A minibinder for the DNA repair protein RecO

The target is RecO from Candidatus Yanofskybacteria, possibly a single domain of it: MKDIYSIINTMRAFIIKKIPIREYDELVICYTQEDGKQVYQAKSVLRSTSKQASHLDILNLVDFNLVQGNGHPIITSAYCLNAFSKIKSDIKALAVSFFIVELMDKVVMEGERDGSLWDFLSNKLNDINLFANKKDIFWQKEFKKIHAEAVNVLGYGKGLSIEEAVERRFGSLQLIQNVVR

The starting binder has 67 residues: MDDIEEALEEAIMEFAAEHSKAIQKLFHGLWDGDDPDRPREIRRLVKKIRRLNKFYDAVAEALIAAE

Here is the predicted structure of the unmutated complex.
């Protein structure tokens, strides 16, 4: 018979966005490996004494446990598996990674598991992290590749920009124009 | 030596929180393109993130050298 503690809902996810709620809490929007895009609560993470807040940073790959709440499930613990620290230390890599985060926030629908989208997210953040802080990277070219792959993985036709396909402005594209040039 | 490394790791954690906050503010600013003050705020946040990134590099080098 399995240990009853193995029934605790364990989740692996990339952190996409955080929205403050109440004085000390956040909604955490993430893309999970098993359940697609999901929204969870993180309690007390805005307190200055919180040790959990850095594990839930945007872009992190995180393992966490969940319990049921009245609304969104509540994150009870978090452990950062990959912080992508090289991305975070390179403004050009960060800007390109924010395109991916913005894509996940604005375009991807909640609740739909998509293994190809998980692989895209994982592979591209790893690639960007490898390129970060390297002097000979041509970021305009690398971003064009990432943008084309994003259009394809989301099922839009070739030859469309993401803004044309979804009819929305992307702030990350403005940032990329300003820092990648 | 353990106390020095512990203090340095605590300093890294404090800067990580400030770094994460700046990144979150930058992201929220990018998708709200109607604010006329947004370009100035974005430039300020980019400058701050660059400064924090330089500090991270210096601390990381210090930790490696202490090995």
């Amino acid at each position: 018979m399995k240990d009853i503690y193995s029934i605790i809902n364990t989740m692996r996810a990339f952190i996409i966005k955080k929205i403050p709620i109440r004085e000390y809490d956040e909604l955490v929007i993430c893309y999970t490996q098993e359940d697609g895009k999901q929204v969870y609560q993180a309690k007390s993470v805005l307190r200055s004494t919180s040790k959990q807040a850095s594990h839930l940073d945007i872009l992190n790959l995180v393992d966490f446990n969940l319990v049921q709440g009245n609304g969104h499930p509540i994150i009870t613990s978090a452990y950062c598996l990959n912080a992508f620290s090289k991305i975070k230390s390179d403004i050009k890599a960060l800007a390109v990674s924010f395109f991916i985060v913005e894509l996940m926030d604005k375009v991807v629908m909640e609740g739909e598991r998509d293994g190809s989208l998980w692989d895209f997210l994982s592979n591209k953040l790893n690639d960007i992290n490898l390129f970060a802080n390297k002097k000979d990277i041509f970021w305009q070219k690398e971003f064009k590749k990432i943008h084309a792959e994003a259009v394809n993985v989301l099922g839009y036709g070739k030859g469309l920009s993401i803004e044309e396909a979804v009819e929305r402005r992307f702030g990350s594209l403005q940032l990329i124009q300003n820092v990648v040039r | 030596m353990d106390d020095i490394e512990e203090a340095l790791e605590e300093a890294i954690m404090e800067f990580a929180a400030e770094h994460s906050k700046a990144i979150q503010k930058l992201f929220h600013g990018l998708w709200d393109g109607d604010d006329p003050d947004r370009p100035r705020e974005i430039r300020r946040l980019v400058k701050k993130i660059r400064r924090l990134n330089k500090f991270y590099d210096a601390v990381a080098e210090a930790l490696i050298a202490a090995e």

The site on the target combines a hydrophobic patch (I58, I91, L94, F98, V101, L175) with a polar rim that includes K17, K18, D57, K88 and S89. The binder lays I23, L26, F27 and L30 of its first helix against the patch and anchors N53 of its second helix to target S89. All structures and binding effects here are computed, and none is measured.

1. The opening round makes L52→V in the binder's second helix, where the leucine has no lasting contact with the target. Following this edit, the complex is predicted to show impaired binding. The variant has no reliable docked position. Contacts do not explain this, though β-branched valine suits helices less well than leucine does.

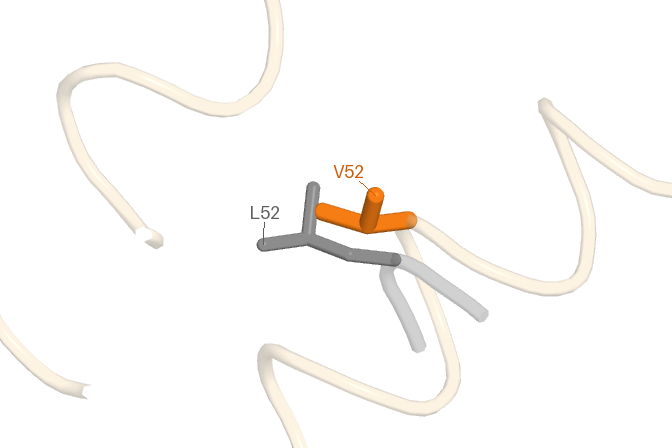
L52→V is overlaid on the earlier pose with no target residue near enough to draw; close-ups show old side chains in gray, new ones in orange and target residues in blue. In every panel, a dashed line is a polar contact in that particular model; a bond that most other predictions lack is treated as absent in the text.

2. H19→R, S20→N and Q24→M come together in the first helix. Binder H19 lies against target K88 and hydrogen-bonds to its backbone, S20 hydrogen-bonds to target D57, and Q24 rests on target I58. Binding is evaluated for the trio, which in the model neither helps nor hurts. Each replacement keeps the same partner, although R19 lacks the backbone bond. The edits may be individually neutral or may offset one another, and none is kept.

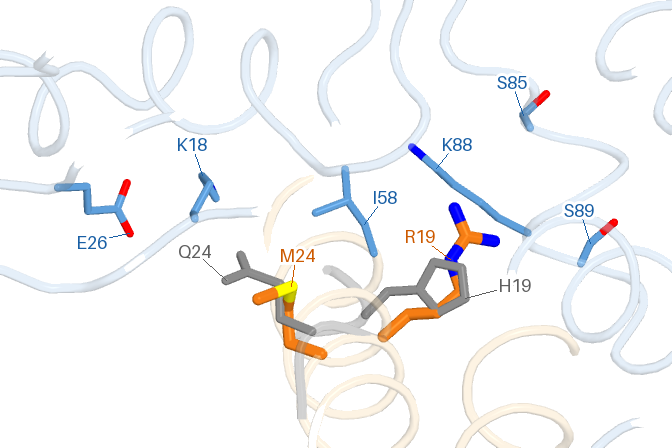
Q24→M and H19→R are shown with target K18, I58, K88 and S89.

3. R38→Q changes a residue in the binder's second helix that has no persistent target partner. The likely effect is that binding gets stronger. Q38 only grazes target Q174, while binder W31 gains a contact with target K106. Removing a positive charge may ease the approach to a lysine-rich surface, but the contacts alone say little. This variant becomes the running best.

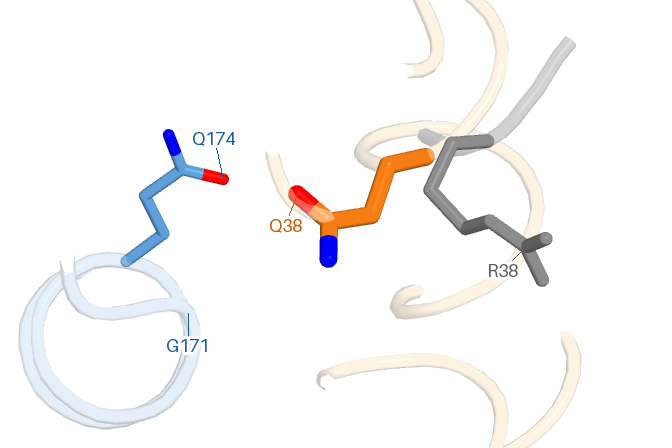
R38→Q is shown with target G171 and Q174.

4. I42→F enlarges a residue of the binder's second helix that just brushes target L175. Engineered into the running best, the edit is predicted to loosen binding. No dependable pose emerges. The rigid ring may be too bulky for the space isoleucine fills, and I42 stays.

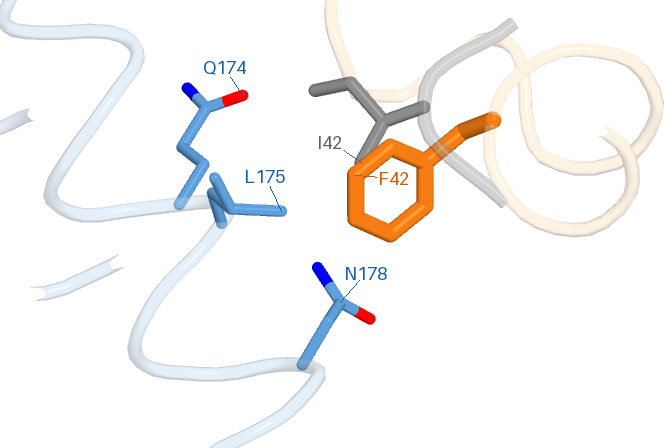
I42→F is shown with target Q174, L175 and N178.

5. P39→E replaces a proline near the start of the binder's second helix, with no regular target contact. Predicted binding after this edit deteriorates, and the model cannot place the binder with confidence. No lost side-chain contact accounts for this. Proline restricts the backbone and may help set the way the helix leaves the preceding loop.

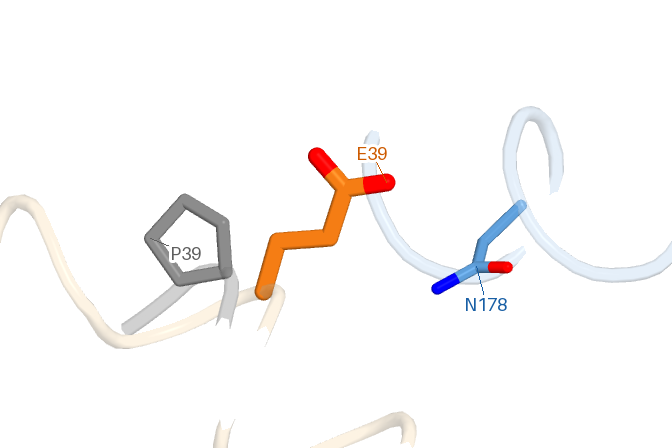
P39→E is overlaid on the earlier pose, near target N178.

6. This round combines K21→R, Q24→H and N53→R. Binder K21 has no stable partner, Q24 lightly touches target K18, D57 and I58, and N53 sits against target S89, hydrogen-bonded to its backbone. Provided these edits are present, the binder's hold is expected to loosen sharply. The complex has no trustworthy arrangement. Trading a compact backbone-binding amide for a long cation at 53 is a plausible cause, but the edits cannot be separated.

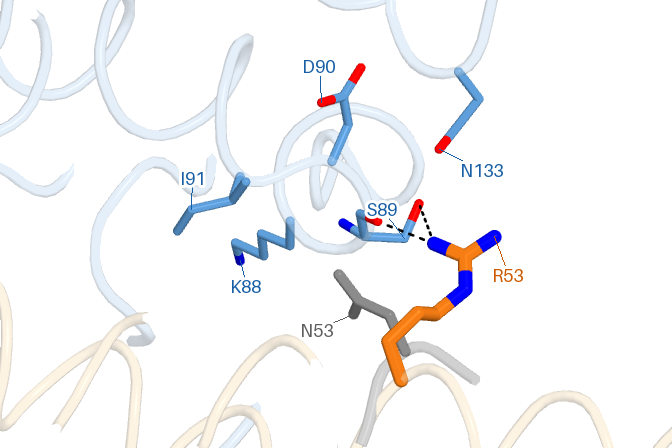
N53→R is shown with target K88, S89, D90, I91 and N133.

7. Q24→A, L26→F and F27→L rework the binder's first helix. Here Q24 skims target K18, D57 and I58, L26 meets target L175, and F27 lies on target I58 and F98. Following these edits, the modelled complex shows severely impaired binding and no well-defined pose. All the replacements are nonpolar, which suggests that shape matters here as well as hydrophobicity.

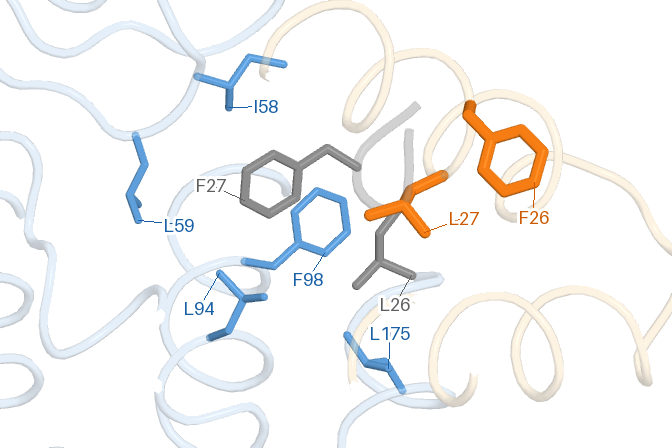
F27→L and L26→F are overlaid on the earlier pose, with target I58, L94, F98 and L175.

8. H19→R returns alone, replacing the histidine that leans on target K88 and bonds to its backbone. Binding is evaluated for this edit, which is predicted to help. R19 stays against K88 without the hydrogen bond, so that bond appears dispensable. Arginine's long stem may lie well along the lysine, and it favors a helix more than histidine does. The edit joins Q38 in the running best.

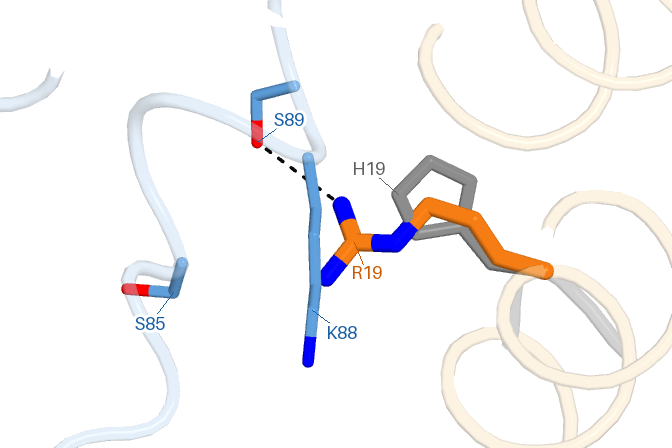
H19→R is shown with target S85, K88 and S89.

9. Q24→K alters a binder glutamine that now contacts target D57 and I58 and hydrogen-bonds to the I58 backbone. The likely effect is that binding gets weaker. K24 leaves those partners for a salt bridge with target E26, and binder W31 loses touch with target V101. An exposed ion pair seems a poor exchange for a close fit against I58, and Q24 is retained.

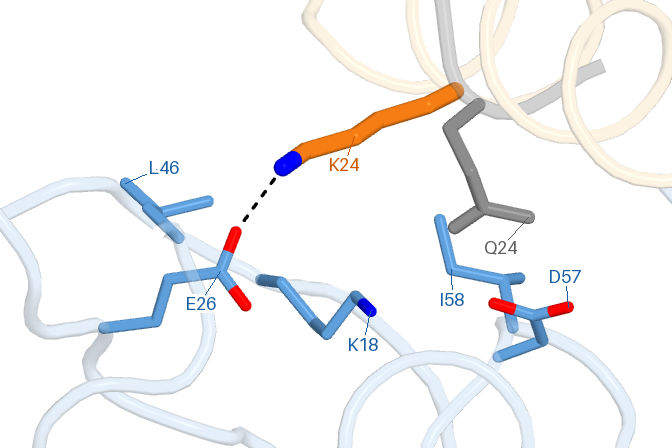
Q24→K is shown with target K18, E26, D57 and I58.

10. I49→Y changes a residue of the binder's second helix that rests on target I91. Engineered into the running best, it loosens binding in the prediction. Y49 nonetheless hydrogen-bonds to the backbone of target K88 and D90 and nestles against K88, I91 and L94, while binder I42 settles onto target L175. However, binder Q24 loses its contact with target D57 and its bond to the I58 backbone. In this setting, making room for the ring may displace the first helix, and the edit is set aside.

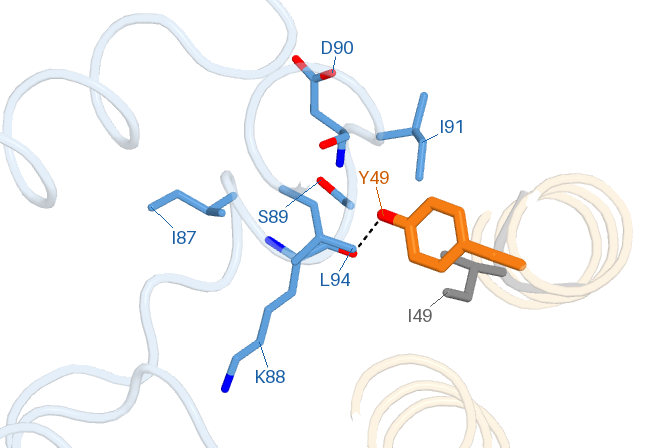
I49→Y is shown with target K88, D90, I91 and L94.

11. R19→Y, K21→I and N53→L put more hydrophobic side chains on the binder. R19 lies along target K88, K21 grazes the target's S48–S50 loop, and N53 bonds to the backbone of target K88 and S89. Computed binding after these edits deteriorates greatly, with no credible pose. Leucine cannot make asparagine's side-chain hydrogen bonds, though the other edits may share the blame.

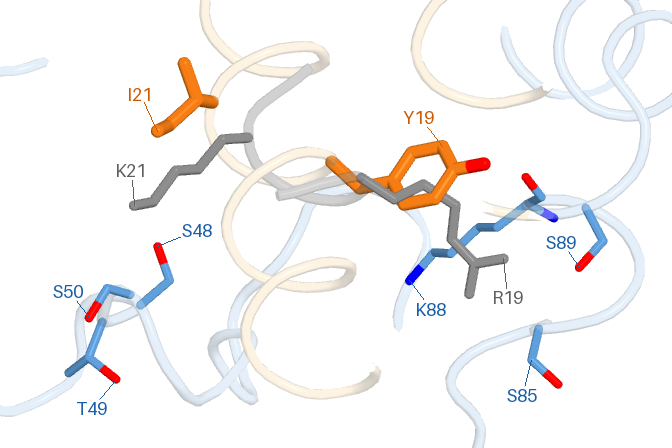
R19→Y and K21→I are overlaid on the earlier pose, with target S48, T49, S50, K88 and S89.

12. Next come A17→Y, R19→Y and N53→R. Binder A17 sits against target Q52, R19 against target K88, and N53 bonds to the target backbone at K88 and S89. Provided these edits are present, the predicted hold will loosen drastically. The binder finds no definite placement. Every variant lacking N53 has fared this way, which suggests that the asparagine matters, although it is never changed alone.

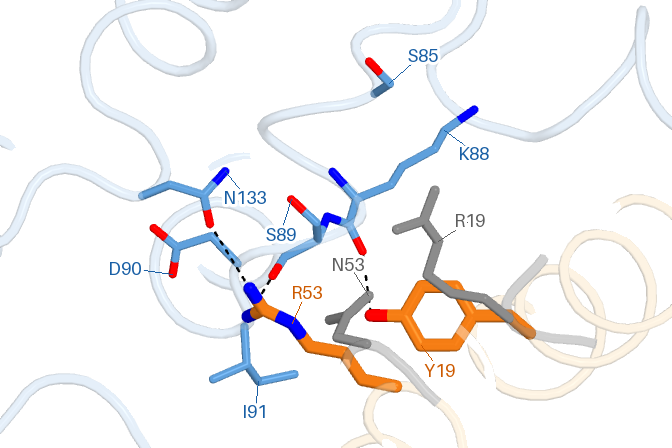
N53→R and R19→Y are shown with target K88, S89, D90 and I91.

13. M13→D, E14→R and Q24→D redistribute charge along the first helix. Binder M13 brushes target K51 and Q52, E14 lies on K51, and Q24 meets target D57 and I58, bonding to the latter's backbone. Following these edits, the complex is predicted to show essentially unchanged binding. D13 and R14 make no lasting contact, D24 keeps only its packing on I58, and binder W31 leaves target V101. The contacts near K51 thus seem peripheral, and the backbone bond at 24 may not be essential. The running best stands.

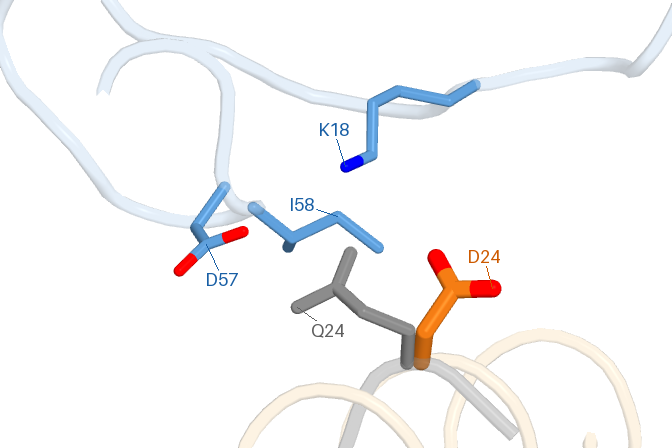
Q24→D is shown with target K18, D57 and I58.

14. I23→L swaps isomers at a binder position that presses on target K88 and L94. Binding is evaluated for this edit, which is predicted to hurt. L23 additionally reaches target F98, and binder H28 meets target K17, but binder Q24 gives up target D57 and its bond to the I58 backbone. The different branching probably shifts how the helix sits, so I23 remains.

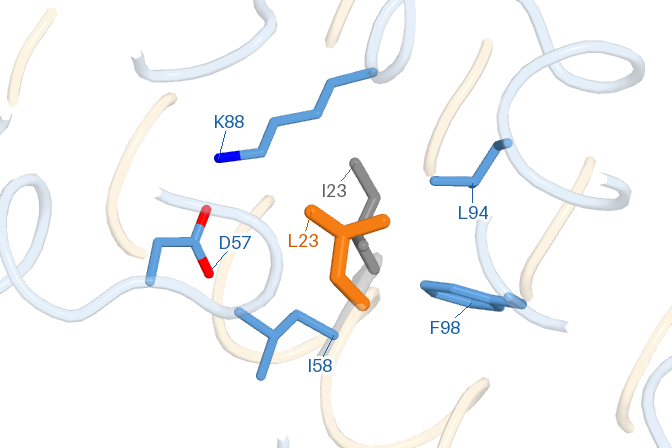
I23→L is shown with target D57, I58, K88, L94 and F98.

15. F27→R and G29→A accompany another try of I49→Y. Binder F27 covers target I58, L94 and F98, G29 has no regular partner, and I49 rests on target I91. The likely effect is that binding gets much stronger. R27 lies against target K17, I58 and F98, presumably using its aliphatic stem. It brings a like charge near K17, which a new salt bridge from binder D32 to that lysine may offset. Y49 bonds to the backbone of target K88, D90 and I91 and packs against K88, I91 and L94. A29 has no steady contact but may stiffen the helix. Elsewhere, binder A17 gains target A53 and I23 gains target I58, while binder W31 loses its packing against target D105 and V46 leaves target I91. Since Y49 alone was unfavorable, the benefit comes from its companions or from the combination. All three enter the running best.

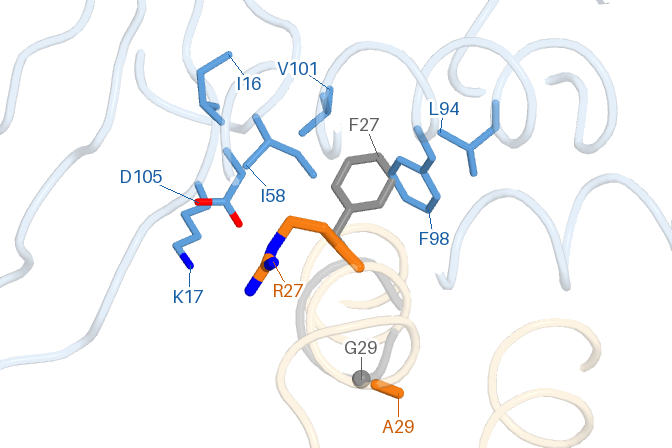
F27→R and G29→A are shown with target K17, I58, L94, F98 and D105.

16. R19→Q, L26→H and L30→R are made together. Binder R19 contacts target K88 and S89, L26 contacts target F98, and L30 spans target F98, G171 and L175. Engineered into the running best, these edits greatly loosen predicted binding, leaving no convincing pose. Polar groups in place of both leucines probably spoil the hydrophobic cover over F98, though no single edit is isolated.

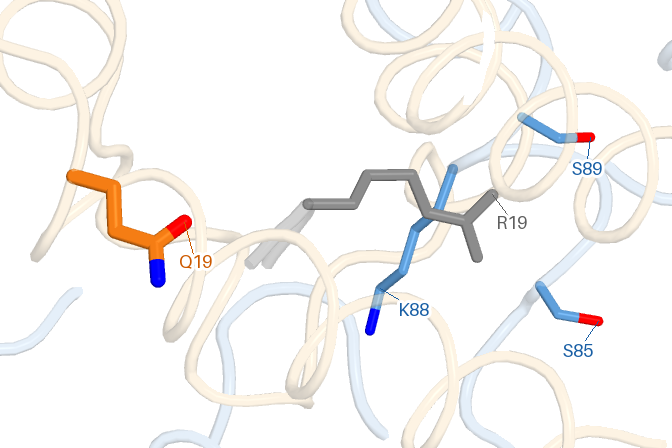
R19→Q is overlaid on the earlier pose, with target S85, K88 and S89.

17. I42→F is tried in the current background, where the binder's isoleucine still only skims target L175. Predicted binding after this edit deteriorates steeply. F42 does pack against L175, but binder E14 loses target K51, and binder A17 loses target Q52 and A53. As in round 4, the ring may be too large, here perhaps tilting the far end of the first helix away.

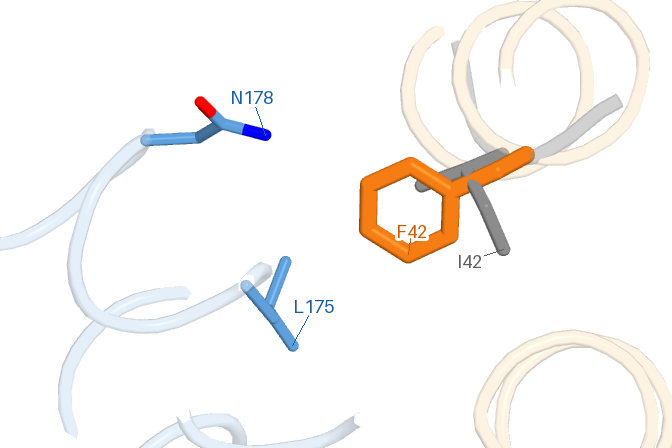
I42→F is shown with target L175 and N178.

The best design overall comes from round 15. It carries H19→R, F27→R, G29→A, R38→Q and I49→Y, and is predicted to bind far better than the start, with a confidently modelled interface: MDDIEEALEEAIMEFAAERSKAIQKLRHALWDGDDPDQPREIRRLVKKYRRLNKFYDAVAEALIAAE

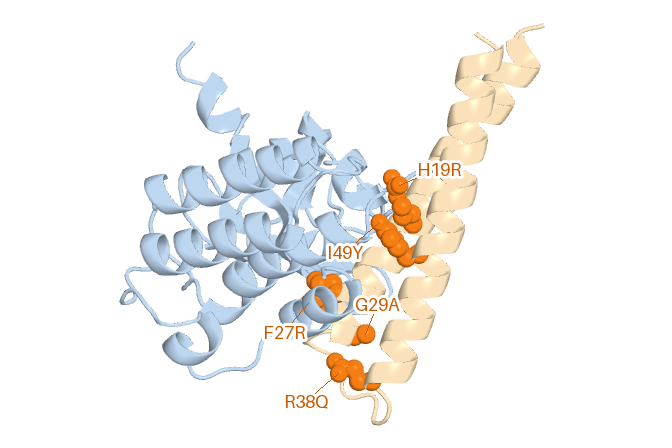
The whole final complex is shown with the target in pale blue, the binder in pale orange and side chains that differ from the start as orange spheres.

The predictions favor a hydrophobic center built around target F98, covered by binder I23, L26, L30 and W31. At the rim they favor side chains that reach the target's backbone: binder Q24 at target I58, and binder Y49 and N53 along target K88–I91. Binder S20 adds a hydrogen bond to target D57. Arginine suits binder position 19, alongside target K88, and glutamine is preferred to arginine at 38. Y49 is favored only in company with R27 and A29, with binder D32 pairing with target K17 nearby.

The predictions argue against phenylalanine at binder position 42, leucine at 23 and lysine at 24, and against replacing P39 with glutamate or L52 with valine, although those two make no steady target contact. Changes to binder L26, L30 and N53 also look risky, on evidence from combined edits only. A new contact seems worthwhile only when the rest of the binder stays well seated.